# Reading a Ubiquitin-Like Surface, One Side Chain at a Time

Some protein surfaces ask a binder for two things at once. The site here has a greasy, strand-built floor with polar groups among the oily ones, and beside it runs a loop that carries both positive and negative charge. A side chain that suits the floor may be wrong for the loop a few ångströms away, and the binder has to satisfy both with a few short loops of its own.

The target is a ubiquitin-like domain-containing protein from Blenniiformes, possibly one domain of a longer chain. The binder is a nanobody, a single antibody domain that makes contact mainly through three loops, CDR1 to CDR3. Both chains are numbered sequentially from their first residue, so the nanobody positions don't follow an antibody numbering scheme.

Target sequence: LGKYIVIVYGVNKEKMTIDVCDAENELKKVTLNQLKQKIARRLPGNGESAMTDMKLIFAGERLEGDKPLSEYGLVHRSTIQLVMTLDGGLTT

Starting nanobody: QVQLQESGGGLVQAGGSLRLSCAASGSISKYFVFGWYRQAPGKQREFVAISLRRQTFYAGSVKGRFTISRDNAKNTVYLQMNSLEPEDTAVYYCNVFDGRDFYWGQGTQVTVSA

The predicted pose of the binder on its target:
């Protein structure tokens, strides 16, 4: 009833339903960074370091920048793949 | 709807190389996201590598040693594993994300001996 969501899949078959907004036209206003913050709150470690390691993939492409979700083509119940990567992992 | 079959696993000594293959059948688009994941005994499944249309990403622990590649004409993704270490011992799973659902293979065992 008015809730619009995205579905986020993680590494261990984890599935998160993220509430984005109350109306579909508000996807023009919610930004990618706001979505990442919502996802990070659901992850261990309380958010900020998870934001820097988080890669979101939709429709075969990495989501980059900080645009409104509608500009990436996201709609109600869009499915996103979450990948967490480590910075600086090339030592030795 | 998509079926995946991994192959190429086996036993190898530390420092050695293996190449894993994952063949996909069914309706496949070149825009699908292919990936490799692994799970060692008693541990959670972890990310290894993914191939987008124009980008690849690797876990930090394998970057520089492993290379993911794909042959869209054969609907096959590969993982070249070089400089293998005992810590790479795991069941390796191929994965496809079609934008809505994930499909997983049954896994192939890789064992790296000291």
């Amino acid at each position: 009833l008015g809730k619009y969501i995205v579905i986020v899949y993680g590494v261990n078959k984890e599935k998160m339903t993220i509430d984005v907004c109350d109306a579909e036209n508000e996807l023009k206003k919610v930004t990618l960074n706001q979505l990442k913050q919502k996802i990070a709150r659901r992850l261990p470690g309380n958010g900020e370091s998870a934001m820097t390691d988080m890669k979101l993939i939709f429709a075969g492409e990495r989501l980059e920048g900080d645009k409104p979700l509608s500009e990436y083509g996201l709609v109600h119940r869009s499915t996103i793949q979450l990948v967490m990567t480590l910075d600086g992992g090339l030592t030795t | 709807q998509v079926q995946l079959q991994e192959s190429g696993g086996g036993l190898v000594q530390a420092g050695g190389s293996l190449r894993l293959s994952c063949a996909a059948s069914g309706s496949i688009s070149k825009y699908f996201v292919f990936g490799w994941y692994r799970q060692a005994p008693g541990k959670q499944r972890e990310f290894v590598a993914i191939s987008l249309r124009r980008q690849t990403f690797y876990a930090g622990s394998v970057k520089g040693r492993f290379t993911i590649s794909r042959d869209n004409a054969k609907n096959t993704v590969y993982l070249q594993m070089n400089s293998l270490e005992p810590e790479d011992t795991a069941v390796y799973y191929c994965n496809v994300f079609d934008g809505r659902d994930f499909y997983w293979g049954q896994g192939t065992q890789v064992t790296v001996s000291a």

Every structure and every binding outcome below comes from computation; nothing was measured in a lab.

## The starting interface

In the starting model, CDR2 covers the middle of the site. Binder L52 lies against target I57, E61 and R62, binder F57 rests on target R62, and binder Q55 hydrogen-bonds to target E64. From CDR1, V33 meets target G60. From CDR3, F97 and F102 cover target Y9 and Q81. Framework residues fill in the edges, with F47 on target V83 and T85.

Each mutant below is compared with the baseline, the best design so far.

## I50L/Y58L

Both edits are in CDR2. I50 has light contact with target I57, Q81 and V83, and Y58 grazes target T85. The mutant's affinity for the target is predicted to be close to the baseline's, which stays as it was. L50 now sits against target V83, while L58 still only brushes the T85 edge. Leucine and isoleucine are equally greasy and similar in size, which probably explains the small effect at position 50.

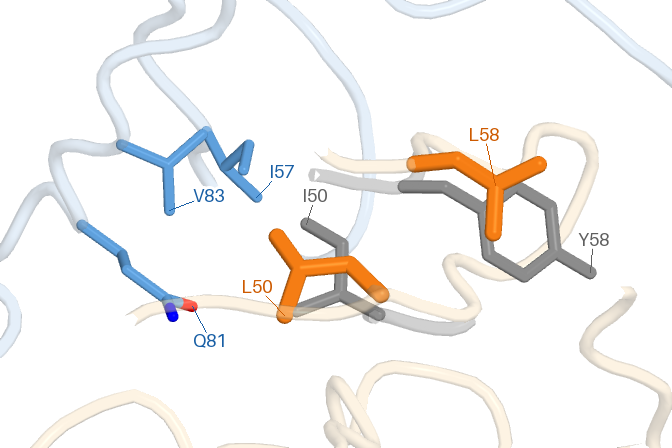
I50L beside target I57, Q81 and V83, with the old side chain in gray, the new one in orange and the target in blue. Here and below, any dashes link polar atoms that lie close in one sampled model; the text counts only contacts that most of the models share.

## Y31P/F57W

Y31, in CDR1, lightly touches target G60. F57, in CDR2, lies on target R62. Per the model, binding after this pair of edits moves neither up nor down, and the baseline is kept. Neither new side chain is placed with confidence, so the contacts can't explain the tie. Tryptophan does keep the aromatic character of phenylalanine.

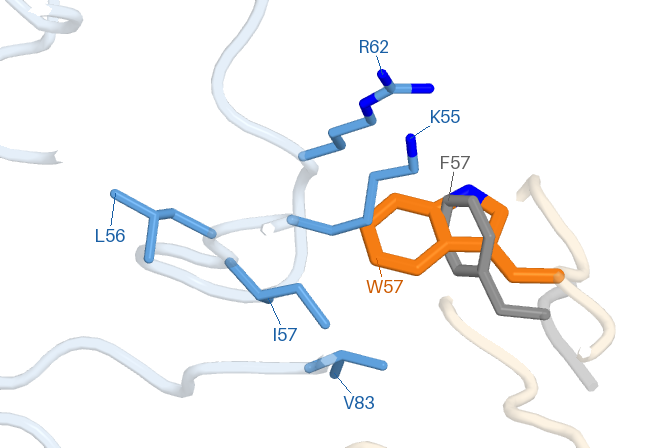
F57W in CDR2, near target K55, L56, I57, R62 and V83.

## Q55M

This single edit replaces the CDR2 glutamine that hydrogen-bonds to target E64. With M55 in place, the modelled complex is less stable, and Q55 stays in the baseline. The new side chain has no reliable position. Methionine is about as long as glutamine but far less polar, so it probably can't replace that hydrogen bond.

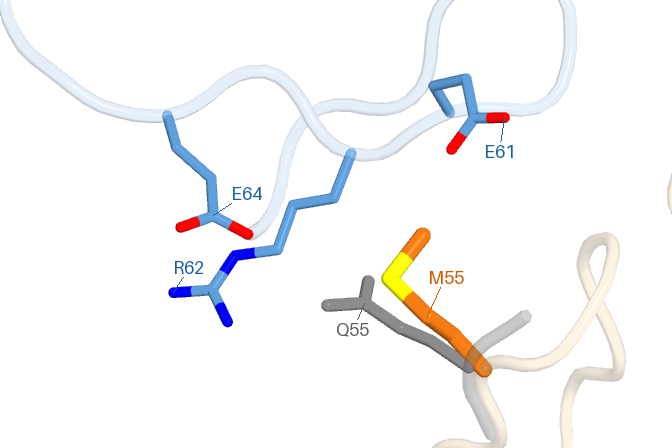
Q55M laid onto the earlier design's pose, near target E61, R62 and E64.

## L52V/F97I

L52 is the central CDR2 contact, on target I57, E61 and R62. F97, in CDR3, covers target Y9, T79 and Q81. Basically, this pair pushes predicted binding downward, and neither edit is carried forward. Both replacements are still greasy but smaller, so they may cover less of the surface. Neither is confidently placed, and the test can't say which one does the harm.

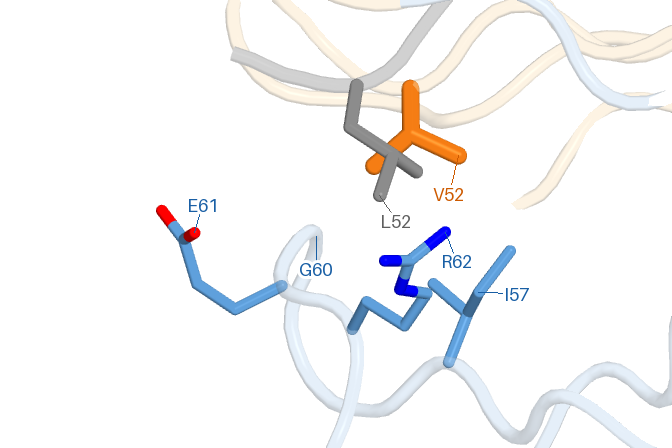
L52V in CDR2, near target I57, G60, E61 and R62.

## I50Y/R100N

I50 again has light contact with target I57, Q81 and V83, and R100, in CDR3, grazes target Y9 and T79. The sequence with both edits is predicted to bind the target more loosely, so the baseline stands. The model settles on no clear position for either new residue. Tyrosine is much bulkier than isoleucine and may not fit the same space, but the shared blame can't be divided.

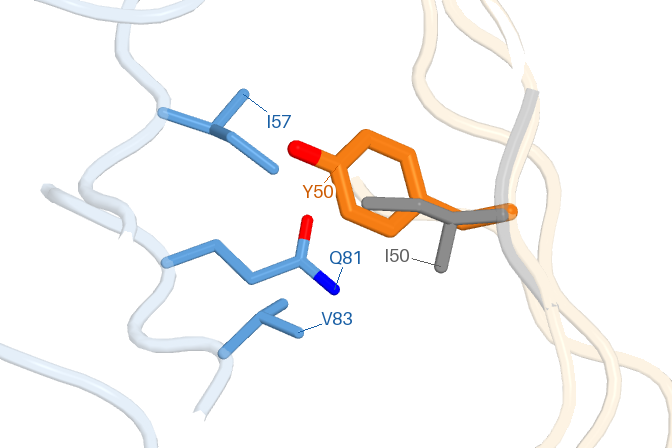
I50Y laid onto the earlier design's pose, near target I57, Q81 and V83.

## L52K

Here the central leucine changes alone, to lysine. The affinity of this mutant is estimated to be lower than the baseline's, and L52 stays. K52 has no dependable pose. Target E61 might seem to invite a positive charge, but L52 also rests on greasy I57, and a charged side chain is probably a poor substitute there.

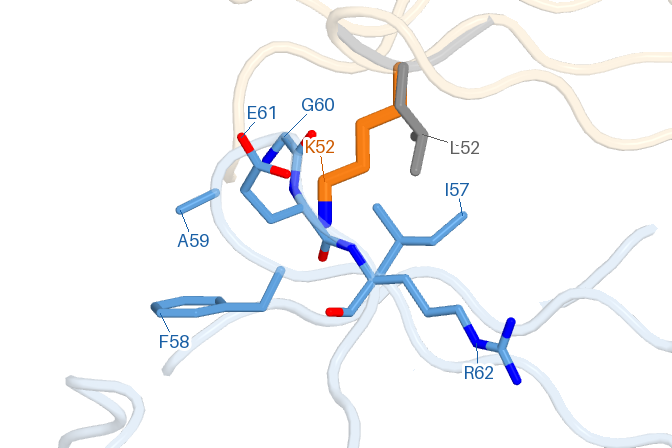
L52K laid onto the earlier design's pose, near target I57, F58, A59, G60, E61 and R62.

## L52R

The same leucine now becomes arginine, which is also positive but larger. Per the model, binding moves downward, and L52 is kept again. As with lysine, the new side chain has no trusted position. The likely reason is the same: charge replaces grease beside target I57.

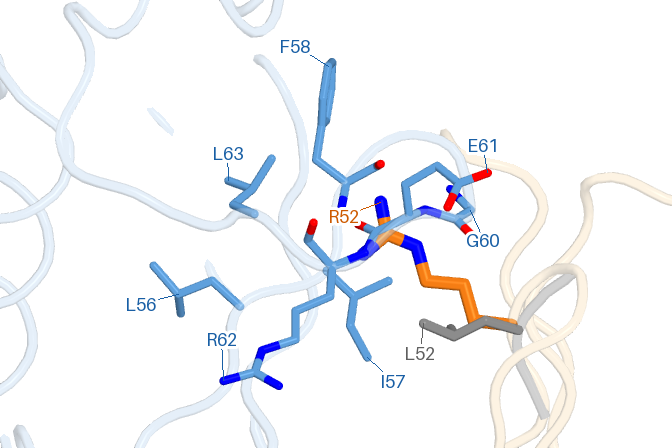
L52R laid onto the earlier design's pose, near target L56, I57, F58, G60, E61, R62 and L63.

## I50L/Y58K

I50L returns, this time with a lysine in place of Y58, the residue that grazes target T85. Following these edits, the modelled complex is equally stable, and the baseline is unchanged. L50 lies against target I57 and V83, while K58 makes no lasting contact. Since Y58 had little contact to lose, its replacement may simply matter little.

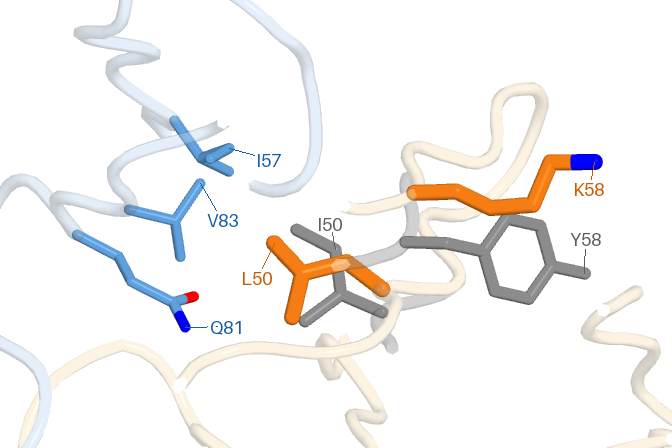
I50L in CDR2, near target I57, Q81 and V83.

## V33S/R53I

V33, in CDR1, lies against target G60. R53, in CDR2, lightly touches target G60 and E61. Basically, this pair pushes predicted binding upward, and both edits join the baseline. S33 hydrogen-bonds to target Q81. I53 rests on target G60 and pairs with it backbone to backbone, while binder F32 settles on target A59 and G60. The Q55 hydrogen bond to target E64 is lost. A small polar residue facing Q81 and a greasy one over G60 both look like sensible matches, though their shares can't be separated.

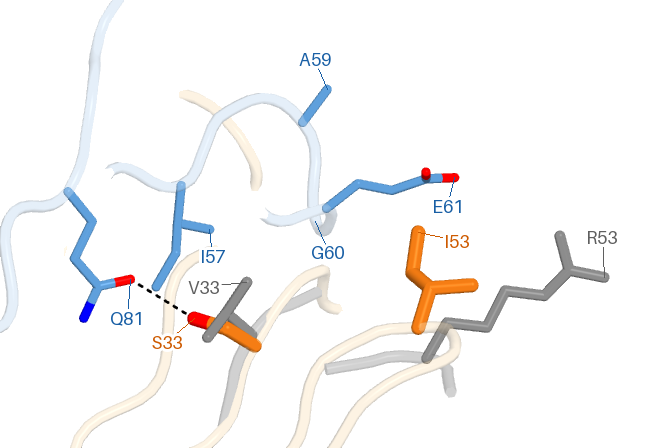
V33S and R53I, near target I57, A59, G60, E61 and Q81.

## Q55E/Y58F

In the new baseline, Q55 only brushes target R62 and E64, and Y58 still grazes target T85. The sequence with both edits is predicted to bind more tightly, and both are carried forward. E55 forms a salt bridge with target R62, at the price of sitting near E64, which has the same charge. F58 touches T85 as lightly as tyrosine did. The new charge pairing is the likelier source of the gain, but no mutant tests it alone.

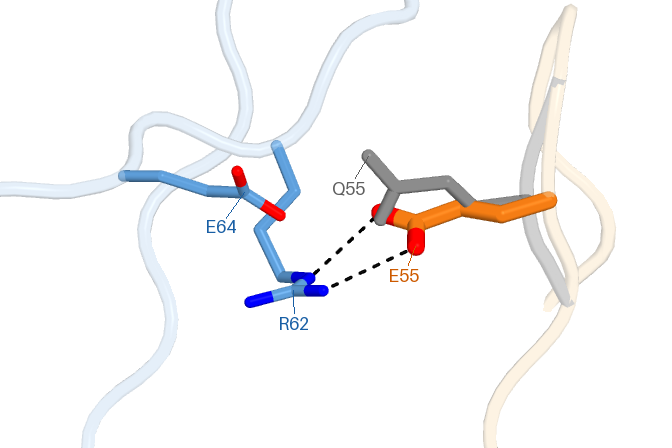
Q55E in CDR2, near target R62 and E64.

## F102P

F102, in CDR3, lies on target Y9 and Q81. The affinity of this mutant is predicted to be higher than the baseline's, and P102 is carried forward. As a single edit, it can be credited with the change. P102 keeps the contact with Y9 but gives up Q81, which binder F97 now covers. Perhaps the smaller proline leaves room for F97 there.

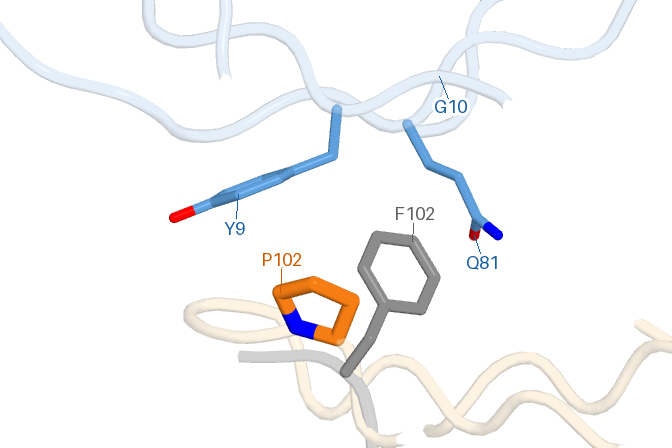
F102P in CDR3, near target Y9, G10 and Q81.

## L52N/I53A

These neighbors in CDR2 are both in contact: L52 with target I57, E61 and R62, and I53 with target G60 through its side chain and backbone. Per the model, binding moves downward by a large margin, and both residues stay. Neither N52 nor A53 is placed with confidence. Asparagine is polar and alanine is small, so the pair probably gives up much of the greasy contact in the center. Which loss counts for more is unknown.

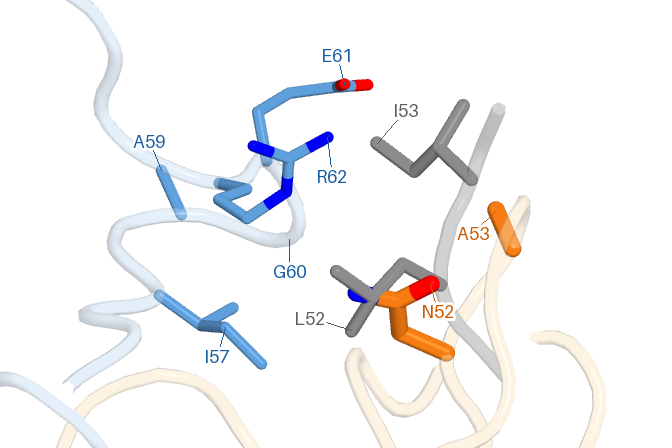
L52N and I53A, near target I57, A59, G60, E61 and R62.

## R100G

R100 grazes target Y9 and T79 from CDR3. Following its change to glycine, the modelled complex is equally stable, and R100 remains. G100 keeps the same light contacts. Binder D101 gains a hydrogen bond to target Y9, but L52 loses E61 and R62, and a salt bridge between binder K63 and target D87 disappears. These gains and losses may roughly cancel.

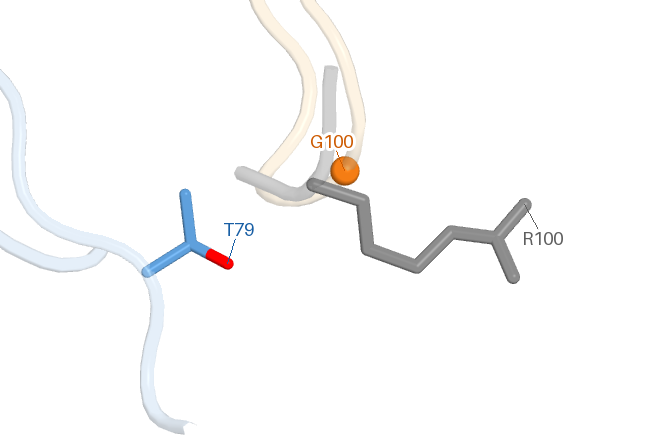
R100G in CDR3, near target T79.

## F32S

In the current baseline, F32 in CDR1 has no lasting contact with the target. Basically, this edit pushes predicted binding nowhere, and F32 is kept. S32 just touches target A59 and G60, and the K63 salt bridge with target D87 is lost. With so little contact before or after, a small effect is unsurprising.

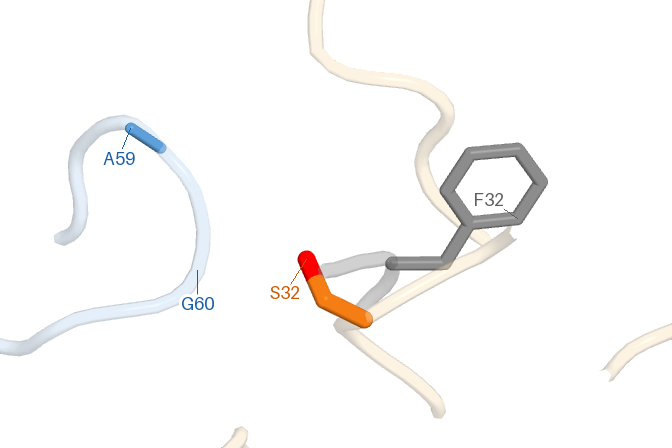
F32S in CDR1, near target A59 and G60.

## I50T/E55L

I50 has light contact with target I57, Q81 and V83, and E55 holds its salt bridge with target R62. The sequence with both edits is predicted to bind more loosely, and neither is kept. T50 makes only light contacts, L55 merely grazes R62, and I53 loses its hold on target G60. Leucine has no charge to offer R62, which probably contributes, though threonine may share the blame.

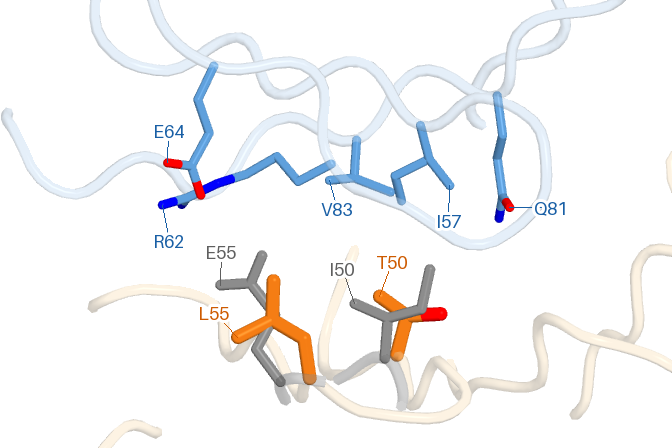
I50T and E55L, near target I57, R62, E64, Q81 and V83.

## S29T/F57I

S29, in CDR1, has no lasting contact with the target. Binder F57 now lies against target K55, I57, V83 and T85. This mutant's affinity is estimated to be higher than the baseline's, and both edits are carried forward. T29 still has no lasting contact, while binder I57 moves onto target R62. Binder I50 now rests firmly on target I57 and V83, and R45 gains V11, while L52 loses E61. Perhaps the smaller side chain at 57 makes room for I50, but the pair was not split.

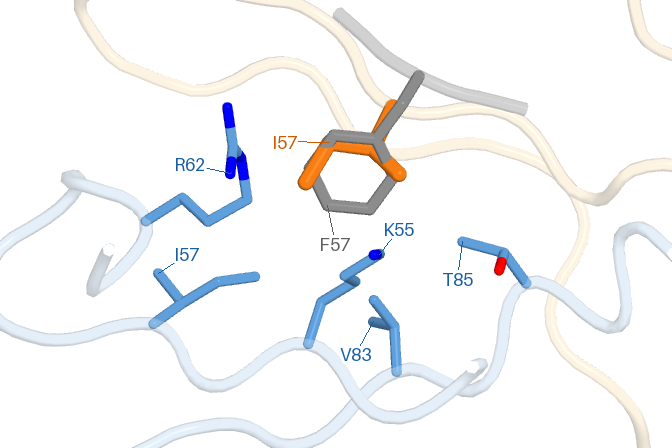
F57I in CDR2, near target K55, I57, R62, V83 and T85.

## The final design

This last mutant is the best of the series, and its predicted binding is far stronger than the starting design's. It carries S29T, V33S, R53I, Q55E, F57I, Y58F and F102P.

Final nanobody: QVQLQESGGGLVQAGGSLRLSCAASGSITKYFSFGWYRQAPGKQREFVAISLIRETIFAGSVKGRFTISRDNAKNTVYLQMNSLEPEDTAVYYCNVFDGRDPYWGQGTQVTVSA

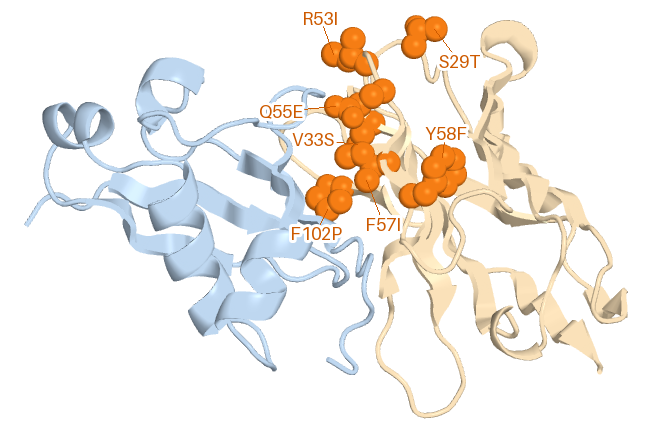
The whole final complex, with the target in pale blue, the binder in pale orange and the side chains that differ from the start as orange spheres.

## What this target wants from a binder

The predictions favor a greasy center. Binder position 52 should stay leucine: lysine and arginine each weaken predicted binding on their own, and valine and asparagine appear only in losing pairs. Position 50 wants a medium-sized greasy residue against target I57 and V83. Leucine does about as well as isoleucine, while tyrosine and threonine appear only in weaker pairs.

Around that center, the needs become more specific. Position 53 suits isoleucine over target G60, and position 33 suits a serine facing Q81, though those two arrived together. At 55, glutamate can pair with target R62; greasy replacements there are best avoided, with methionine the clean evidence and leucine a paired one. In CDR3, proline at 102 helps by itself, with F97 beside it covering Q81. At 57, isoleucine came with a gain, but it shared that test with S29T.

Other positions look forgiving. Changes at 58 make little visible difference to contacts, and single edits at 32 and 100 leave predicted binding about level. The broad lesson is to keep grease over target I57, V83 and G60, aim negative charge at R62, and keep positive charge out of position 52, even with E61 nearby.